Interviewer: The target is a thioredoxin-like fold domain-containing protein from the Patescibacteria group.

Target sequence: MRIQLYDRGTPQGKLMFANIEAICQRLQIDYDPEYIQDMNRVYSMGLQGKTILLINNKVALIDKYPPLRELEALISDYIK

Starting nanobody sequence: QVQLQESGGGLVQAGDSLRLSCAASGRTISEYNMGWFRQAPGKEREFVAASVFTSSYADSVKGRFTISRNNAKNTVYLQMNSLKPEDTAVYYCVAGRGYDSDDDDSDDIKIYWGQGTQVTVSS

Computed backbone of the complex, before any changes:
């Protein structure tokens, strides 16, 4: 499972990425999540947003910052 | 409406240690992302550390800084070891709270900032 957070270094994105790292460690996800500040790839896919979460190359969130419990549930759904 | 007050900043020599404290009031911190950002003069604010149920660090401070919290005292700490002149900055405590999808439609992200405490590291 590949988790990528595209964000240009906003405080919100940095805090969300810390949540993602903690969730991945708790769920024992083998592939480390990536924090990517270069937005060019997601814009070339036709996406717009300040913070964009991709899971397995599919959009999971755009400009949404769910609470820890909801973010963990979202990521957990991709395990199965 | 959580209020955050940092303390423990000061002037130290390179190689010294310093412990910052962040006392929270108005809300309990137990379900918040607690973290630290810093801002050096003329630079952008940068991430330092965050505490969720595990700890996260910027690469530049890994192995030197430790974030911890005491939920019973509603307080977050940043232990800073092996300080370098490039660590000189105003350090801000932050409390982050996400909202579910019903609340998260606005551009306003609920991040609460302290007023900052100055850390100065001389060579």
């Amino acid at each position: 499972m590949r988790i990528q957070l595209y964000d240009r270094g906003t405080p919100q994105g940095k805090l969300m990425f810390a949540n993602i790292e903690a969730i991945c460690q708790r769920l024992q996800i083998d592939y480390d999540p990536e924090y990517i500040q270069d937005m060019n790839r997601v814009y070339s896919m036709g996406l717009q947003g300040k913070t964009i979460l991709l899971i397995n190359n599919k959009v999971a969130l755009i400009d949404k910052y769910p609470p820890l419990r909801e973010l963990e549930a979202l990521i957990s759904d991709y395990i199965k | 409406q959580v209020q955050l007050q940092e303390s423990g900043g000061g002037l130290v020599q390179a190689g010294d240690s310093l412990r910052l404290s962040c006392a929270a009031s108005g809300r309990t911190i137990s379900e918040y992302n607690m973290g630290w950002f810093r801002q050096a003069p003329g630079k952008e604010r940068e991430f330092v550390a965050a505490s969720v149920f595990t700890s996260s660090y910027a690469d530049s401070v890994k192995g030197r800084f430790t974030i911890s919290r005491n939920n019973a005292k509603n307080t977050v700490y940043l232990q800073m070891n092996s300080l370098k002149p490039e660590d000189t900055a105003v350090y801000y405590c932050v409390a982050g709270r996400g909202y579910d999808s019903d609340d998260d439609d606005s551009d306003d992200i609920k991040i609460y900032w302290g007023q900052g405490t100055q850390v100065t590291v001389s060579s």

Designer: Every structure and every effect of an edit described here is a computed prediction, not a measurement.

Interviewer: Numbering sequentially along each chain, the first edit is Ile109 to Met, in the binder's CDR3. The isoleucine rests against the target's Gln12 and Tyr65. What happens?

Designer: Predicted binding is improved, and this variant becomes the incumbent, the design to beat. Methionine keeps those contacts and also reaches the target's Leu15, probably because its longer, unbranched chain fits further along the surface. The backbone of binder Ser101 also gains a hydrogen bond to target Glu70.

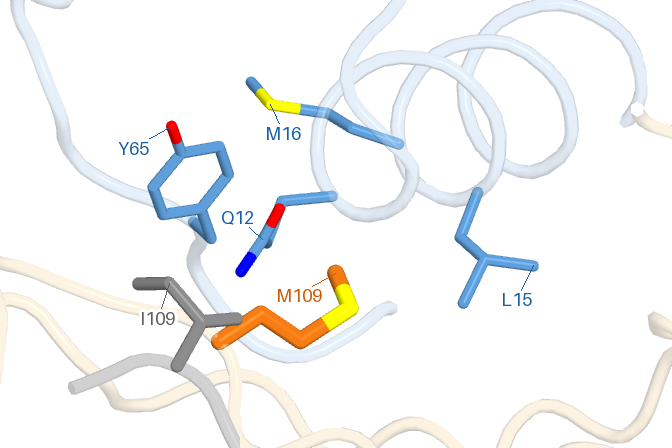
Ile109 to Met beside Gln12, Leu15, Met16 and Tyr65, with the old side chain gray, the new one orange and target residues blue. Throughout, dashed lines are the polar contacts of just the one model drawn; the discussion ignores those that don't recur across predictions.

Interviewer: What about Phe53 to Trp? This CDR2 ring lies against the target's Ala22, Ile23, Arg26 and Leu68.

Designer: It ranks about the same, so Phe53 stays. Tryptophan holds the same partners and adds target Glu72, while binder Ser101 loses its backbone bond to Glu70. The site seems to have room for a larger ring without rewarding it.

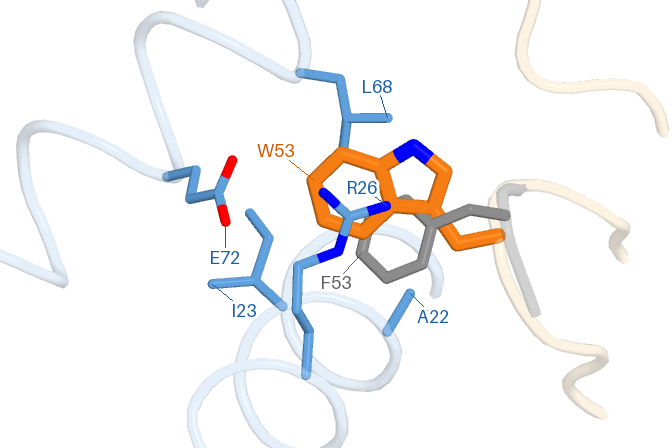
Phe53 to Trp, with target Ala22, Ile23, Arg26, Leu68 and Glu72.

Interviewer: In CDR3, Ile111 touches the target's Pro11, Gln12 and Leu15. How does Ile111 to Leu fare?

Designer: The edit is predicted to be harmless but brings no gain, and it is dropped. Leucine loses touch with Leu15, while binder Asp100 forms a salt bridge with target Arg69. Either hydrophobic shape appears to serve.

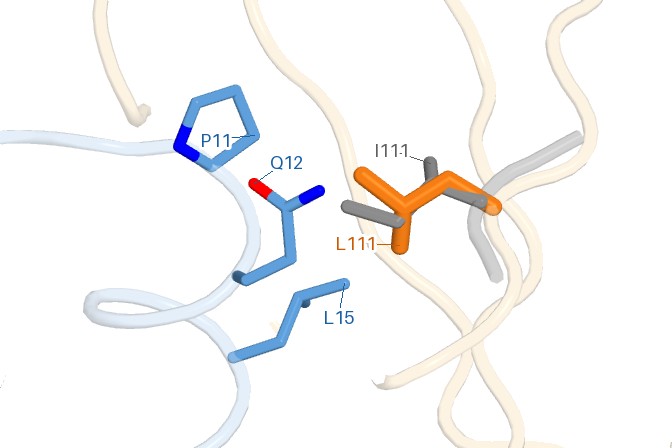
Ile111 to Leu, with target Pro11, Gln12 and Leu15.

Interviewer: And Met109 to Phe, where the methionine meets the target's Gln12, Leu15 and Tyr65?

Designer: Predicted binding is essentially unchanged, so methionine remains. The ring covers the same residues, which may explain why it can stand in. Elsewhere, binder Val94 parts from target Leu15, and binder Ser101 loses its backbone bond to target Glu70.

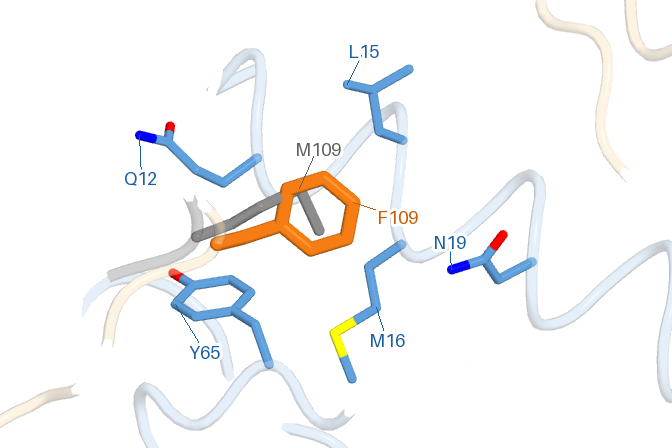
Met109 to Phe, with target Gln12, Leu15, Met16, Asn19 and Tyr65.

Interviewer: Asp100, in CDR3, sits close to the target's Glu70, and both are negative. What does Asp100 to Pro do?

Designer: It scores above the incumbent and replaces it. Proline only grazes the target's Pro67 and Glu70, so the benefit probably comes from removing charge repulsion. Proline might also stiffen the loop, and this variant cannot separate the two effects.

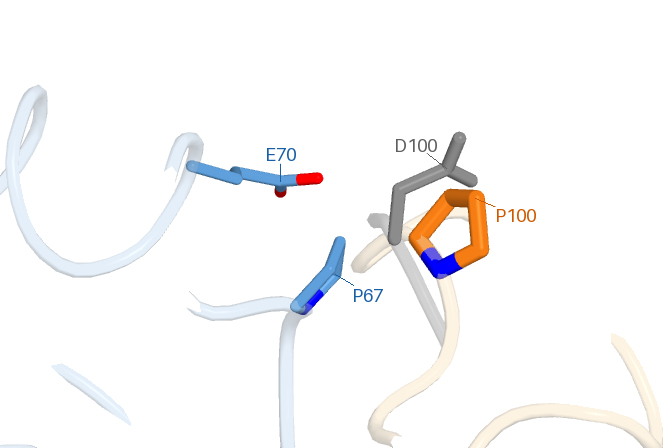
Asp100 to Pro, with target Pro67 and Glu70.

Interviewer: Now Ser56 to Gly, in CDR2. The serine nestles against the target's Ala18 and hydrogen-bonds to Glu21.

Designer: Predicted affinity decreases sharply, and Ser56 is kept. The variant has no reliably placed complex, so its contacts cannot be read. Glycine lacks the hydroxyl and loosens the backbone, and either could matter.

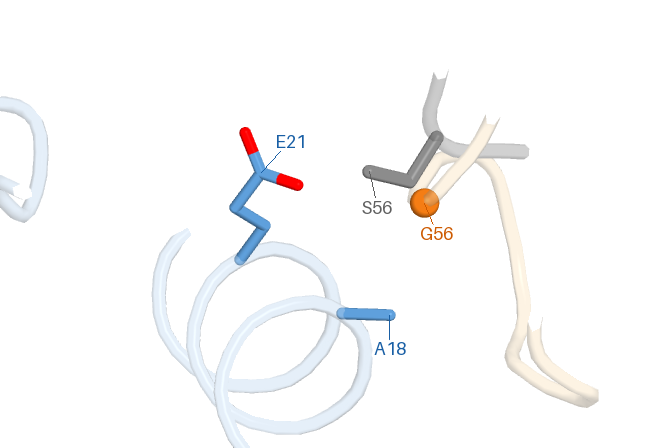
Ser56 to Gly, with target Ala18 and Glu21.

Interviewer: In CDR1, Asn33 touches the target's Leu15 and hydrogen-bonds to both that residue's backbone and Asn19. What comes of Asn33 to Tyr?

Designer: That ranks far worse and is discarded. The prediction settles on no trustworthy arrangement of the two proteins. A plausible reading is that a bulky ring cannot fit where the small amide lies against the target's helix.

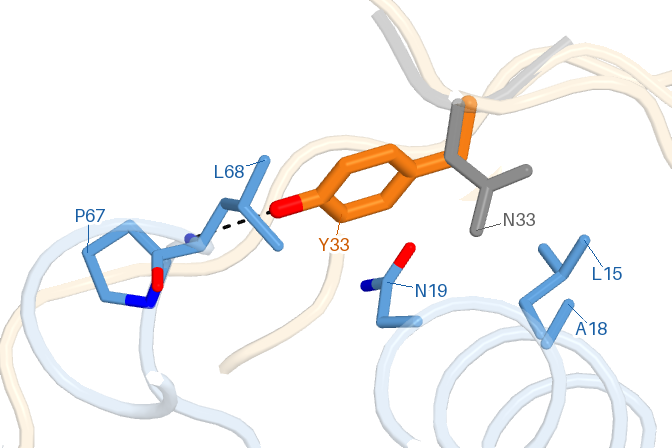
Asn33 to Tyr, with target Leu15, Ala18, Asn19, Pro67 and Leu68.

Interviewer: Take Phe53 to His. In the incumbent, the phenylalanine contacts the target's Ala22, Arg26 and Leu68.

Designer: The edit is predicted to be very harmful, so phenylalanine stays. How this variant would sit on the target is uncertain. Since tryptophan is tolerated, the patch likely needs a large hydrophobic face, which the smaller, more polar histidine fails to offer.

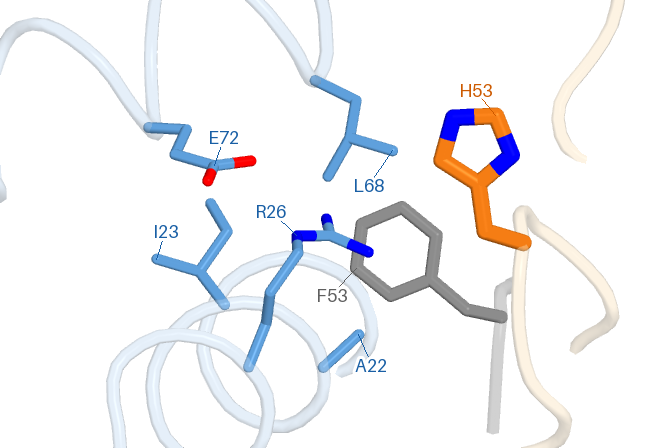
Phe53 to His, with target Ala22, Ile23, Arg26, Leu68 and Glu72.

Interviewer: Its neighbor Thr54 leans on the target's Gln25. How about Thr54 to Leu?

Designer: Predicted binding is reduced, and the incumbent stands. Leucine touches target Ala22 as well as Gln25, but binder Asp107 loses a salt bridge with target Lys64. A small polar residue may suit Gln25 better, since threonine hydrogen-bonds to it in the starting design.

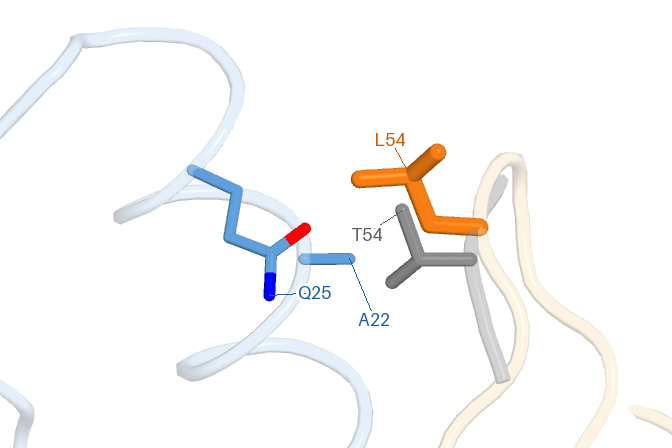
Thr54 to Leu, with target Ala22 and Gln25.

Interviewer: What about Asn33 to Thr? Again, the asparagine touches target Leu15 and bonds to its backbone and to Asn19.

Designer: This variant ranks far better and is the new incumbent. Threonine keeps the hydrogen bond to Asn19 but gives up Leu15. Binder Phe53 now meets target Ile23, and target Lys64 trades its salt bridge with binder Asp107 for a hydrogen bond with binder Ser106. A compact polar side chain may let the surrounding loops seat better, which would fit the result with tyrosine.

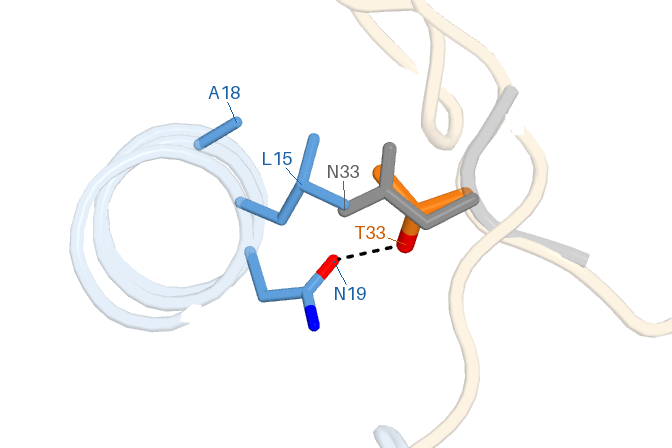
Asn33 to Thr, with target Leu15, Ala18 and Asn19.

Interviewer: Then Ser56 to Asp, with the serine still touching target Ala18 and bonded to Glu21?

Designer: It scores far below the incumbent and is not kept. Aspartate puts a negative charge beside Glu21, likely turning a hydrogen bond into repulsion. Binder Phe37 also loses target Lys14, and binder Ser106 its bond to target Lys64. Taken with glycine, this suggests the serine hydroxyl matters.

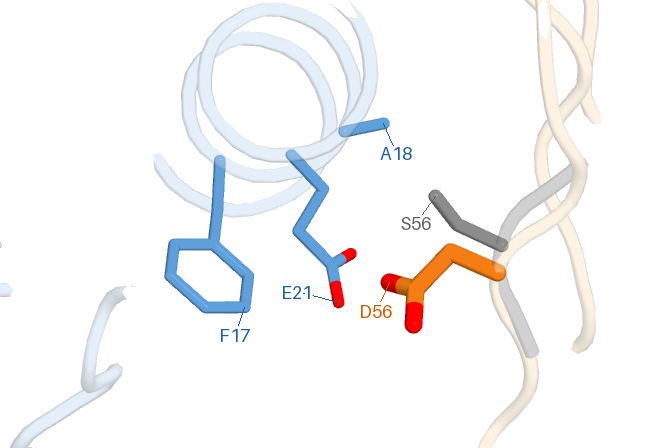
Ser56 to Asp, with target Phe17, Ala18 and Glu21.

Interviewer: Met109 now contacts the target's Gln12, Leu15, Met16 and Tyr65. What happens with Met109 to Ile, the starting residue?

Designer: Predicted affinity decreases, so methionine is retained. Isoleucine keeps Gln12 and Tyr65 but falls short of Leu15 and Met16. That agrees with the first variant and supports the idea that reach counts here.

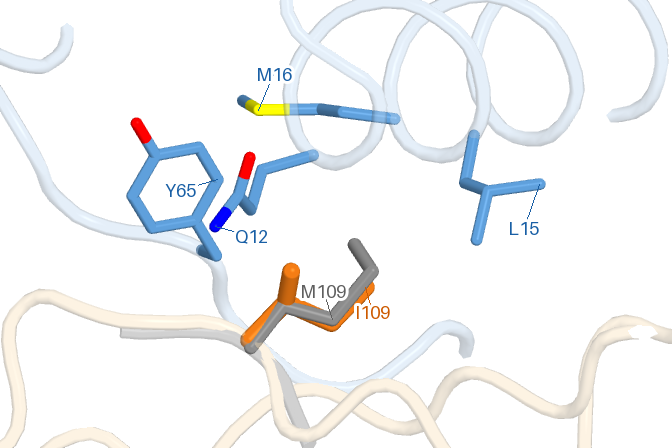
Met109 to Ile, with target Gln12, Leu15, Met16 and Tyr65.

Interviewer: Ser106, in CDR3, hydrogen-bonds to the target's Lys64 and pairs backbone to backbone with Tyr65. What does Ser106 to Thr give?

Designer: It ranks level with the incumbent, which stays. Threonine makes only glancing contact with Lys64, so the serine's hydrogen bonds appear dispensable, perhaps because this part of the loop can rearrange.

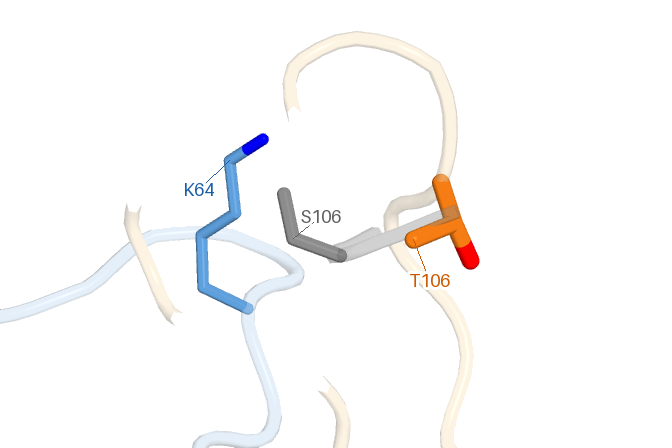
Ser106 to Thr, with target Lys64.

Interviewer: And Asp108 to Ser, in the same loop? The aspartate just brushes the target's Gln12 and Tyr65.

Designer: Predicted binding is about unchanged, and the edit is left out. Serine skims the target's Asp63 and Tyr65, while binder Pro100 settles against target Pro67. With so little contact either way, position 108 probably contributes little.

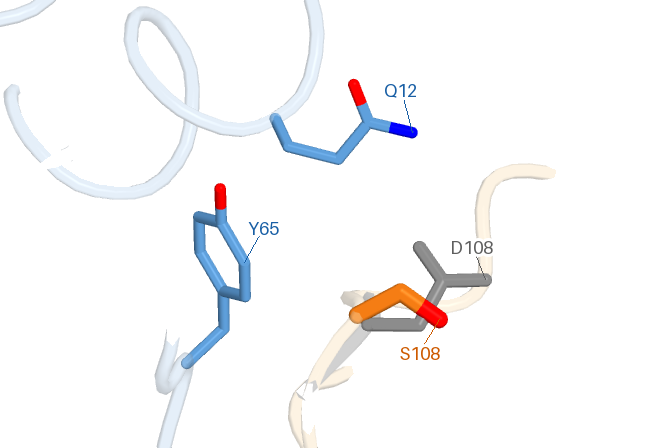
Asp108 to Ser, with target Gln12 and Tyr65.

Interviewer: In CDR2, Val52 fits against the target's Ala18, Ala22 and Leu68. How does Val52 to Arg do?

Designer: It is predicted to be harmful, so valine stays. Of those partners, arginine keeps only Leu68. Binder Phe37 also loses target Lys14 and Leu15, and binder Phe53 loses target Ile23. A long, charged side chain probably fits this nonpolar spot poorly and disturbs the packing around it.

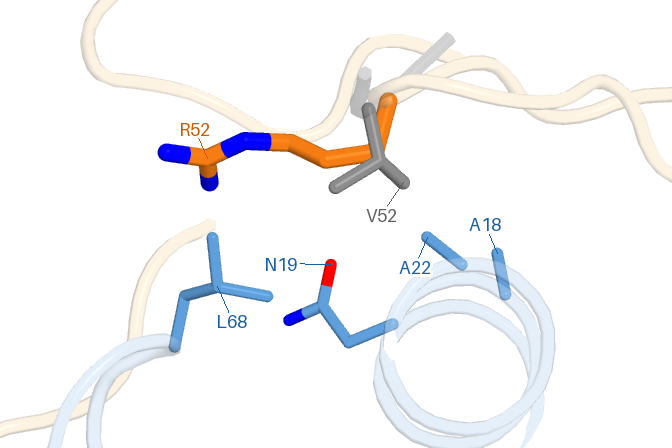
Val52 to Arg, with target Ala18, Asn19, Ala22 and Leu68.

Interviewer: Ser101, in CDR3, hydrogen-bonds to the target's Glu70 through both backbone and side chain. What about Ser101 to Asn?

Designer: The variant scores about even with the incumbent and is not adopted. Asparagine lies only loosely against the target's Lys64 and Glu70. Binder Ser106 loses its bond to Lys64, while binder Pro100 gains contact with target Pro67. The contacts do not clearly explain why the lost bonds cost so little.

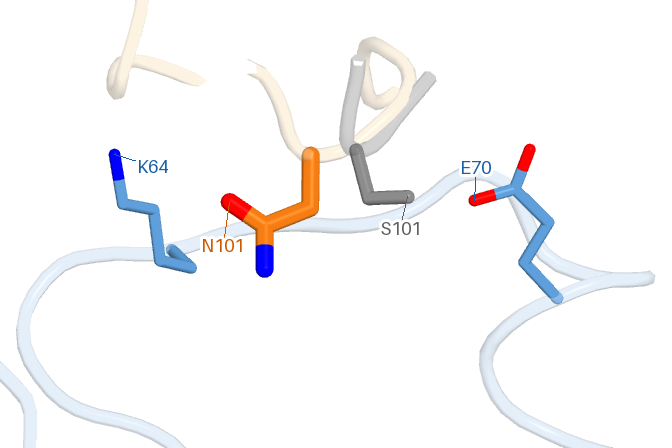
Ser101 to Asn, with target Lys64 and Glu70.

Interviewer: And Met109 to Trp, replacing the methionine that meets target Gln12, Leu15, Met16 and Tyr65?

Designer: It ranks worse, and methionine stays. Tryptophan trades Gln12 for target Asn19. Binder Thr33 gains target Leu15 and binder Pro100 gains target Pro67, but binder Ser106 loses its bond to target Lys64. Given that phenylalanine is tolerated, the double ring may be too large to sit in the same place.

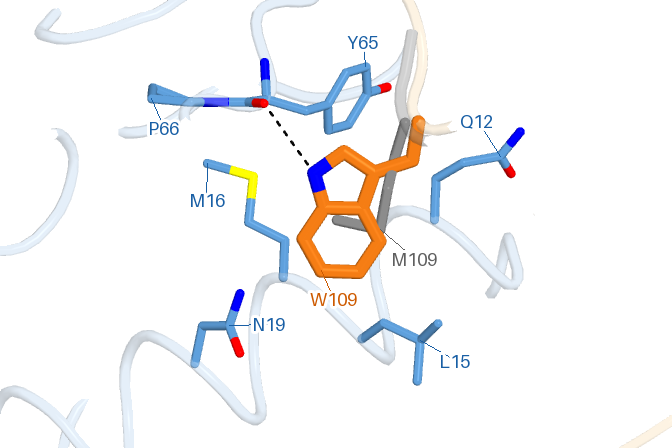
Met109 to Trp, with target Gln12, Leu15, Met16, Asn19, Tyr65 and Pro66.

Interviewer: Which design comes out best overall?

Designer: The one carrying Ile109 to Met, Asp100 to Pro and Asn33 to Thr. It ranks far better than the start, and its interface is predicted with confidence.

Final sequence: QVQLQESGGGLVQAGDSLRLSCAASGRTISEYTMGWFRQAPGKEREFVAASVFTSSYADSVKGRFTISRNNAKNTVYLQMNSLKPEDTAVYYCVAGRGYPSDDDDSDDMKIYWGQGTQVTVSS

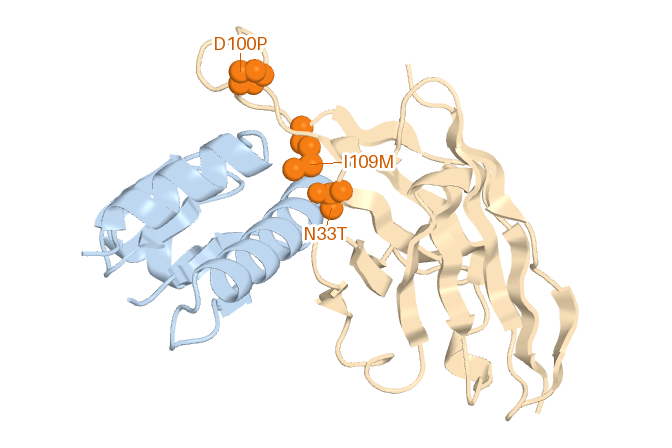
The whole final complex, with the target pale blue, the binder pale orange and side chains that differ from the start as orange spheres.

Interviewer: So what does this target want from a binder?

Designer: The predictions favor hydrophobic cover along the target's helical face, with small polar residues at its Asn19, Glu21 and Gln25. On the binder, that means a compact nonpolar residue such as valine at 52, phenylalanine or tryptophan at 53, and isoleucine or leucine at 111. Position 109 does best with methionine or phenylalanine, reaching target Leu15 while keeping Gln12 and Tyr65. The binder's framework residues Phe37, Phe47 and Trp113 add cover around target Pro11, Lys14 and Leu15, though no variant tests them.

For the polar partners, the predictions favor threonine at binder position 33, serine at 56 and threonine at 54. Uncharged proline suits 100, while 101, 106 and 108 tolerate the modest swaps tried. They disfavor acidic side chains at 56 and 100, facing the target's glutamates, and too much bulk at 33 or 109. Arginine at 52, histidine at 53, leucine at 54 and glycine at 56 are also predicted to weaken binding.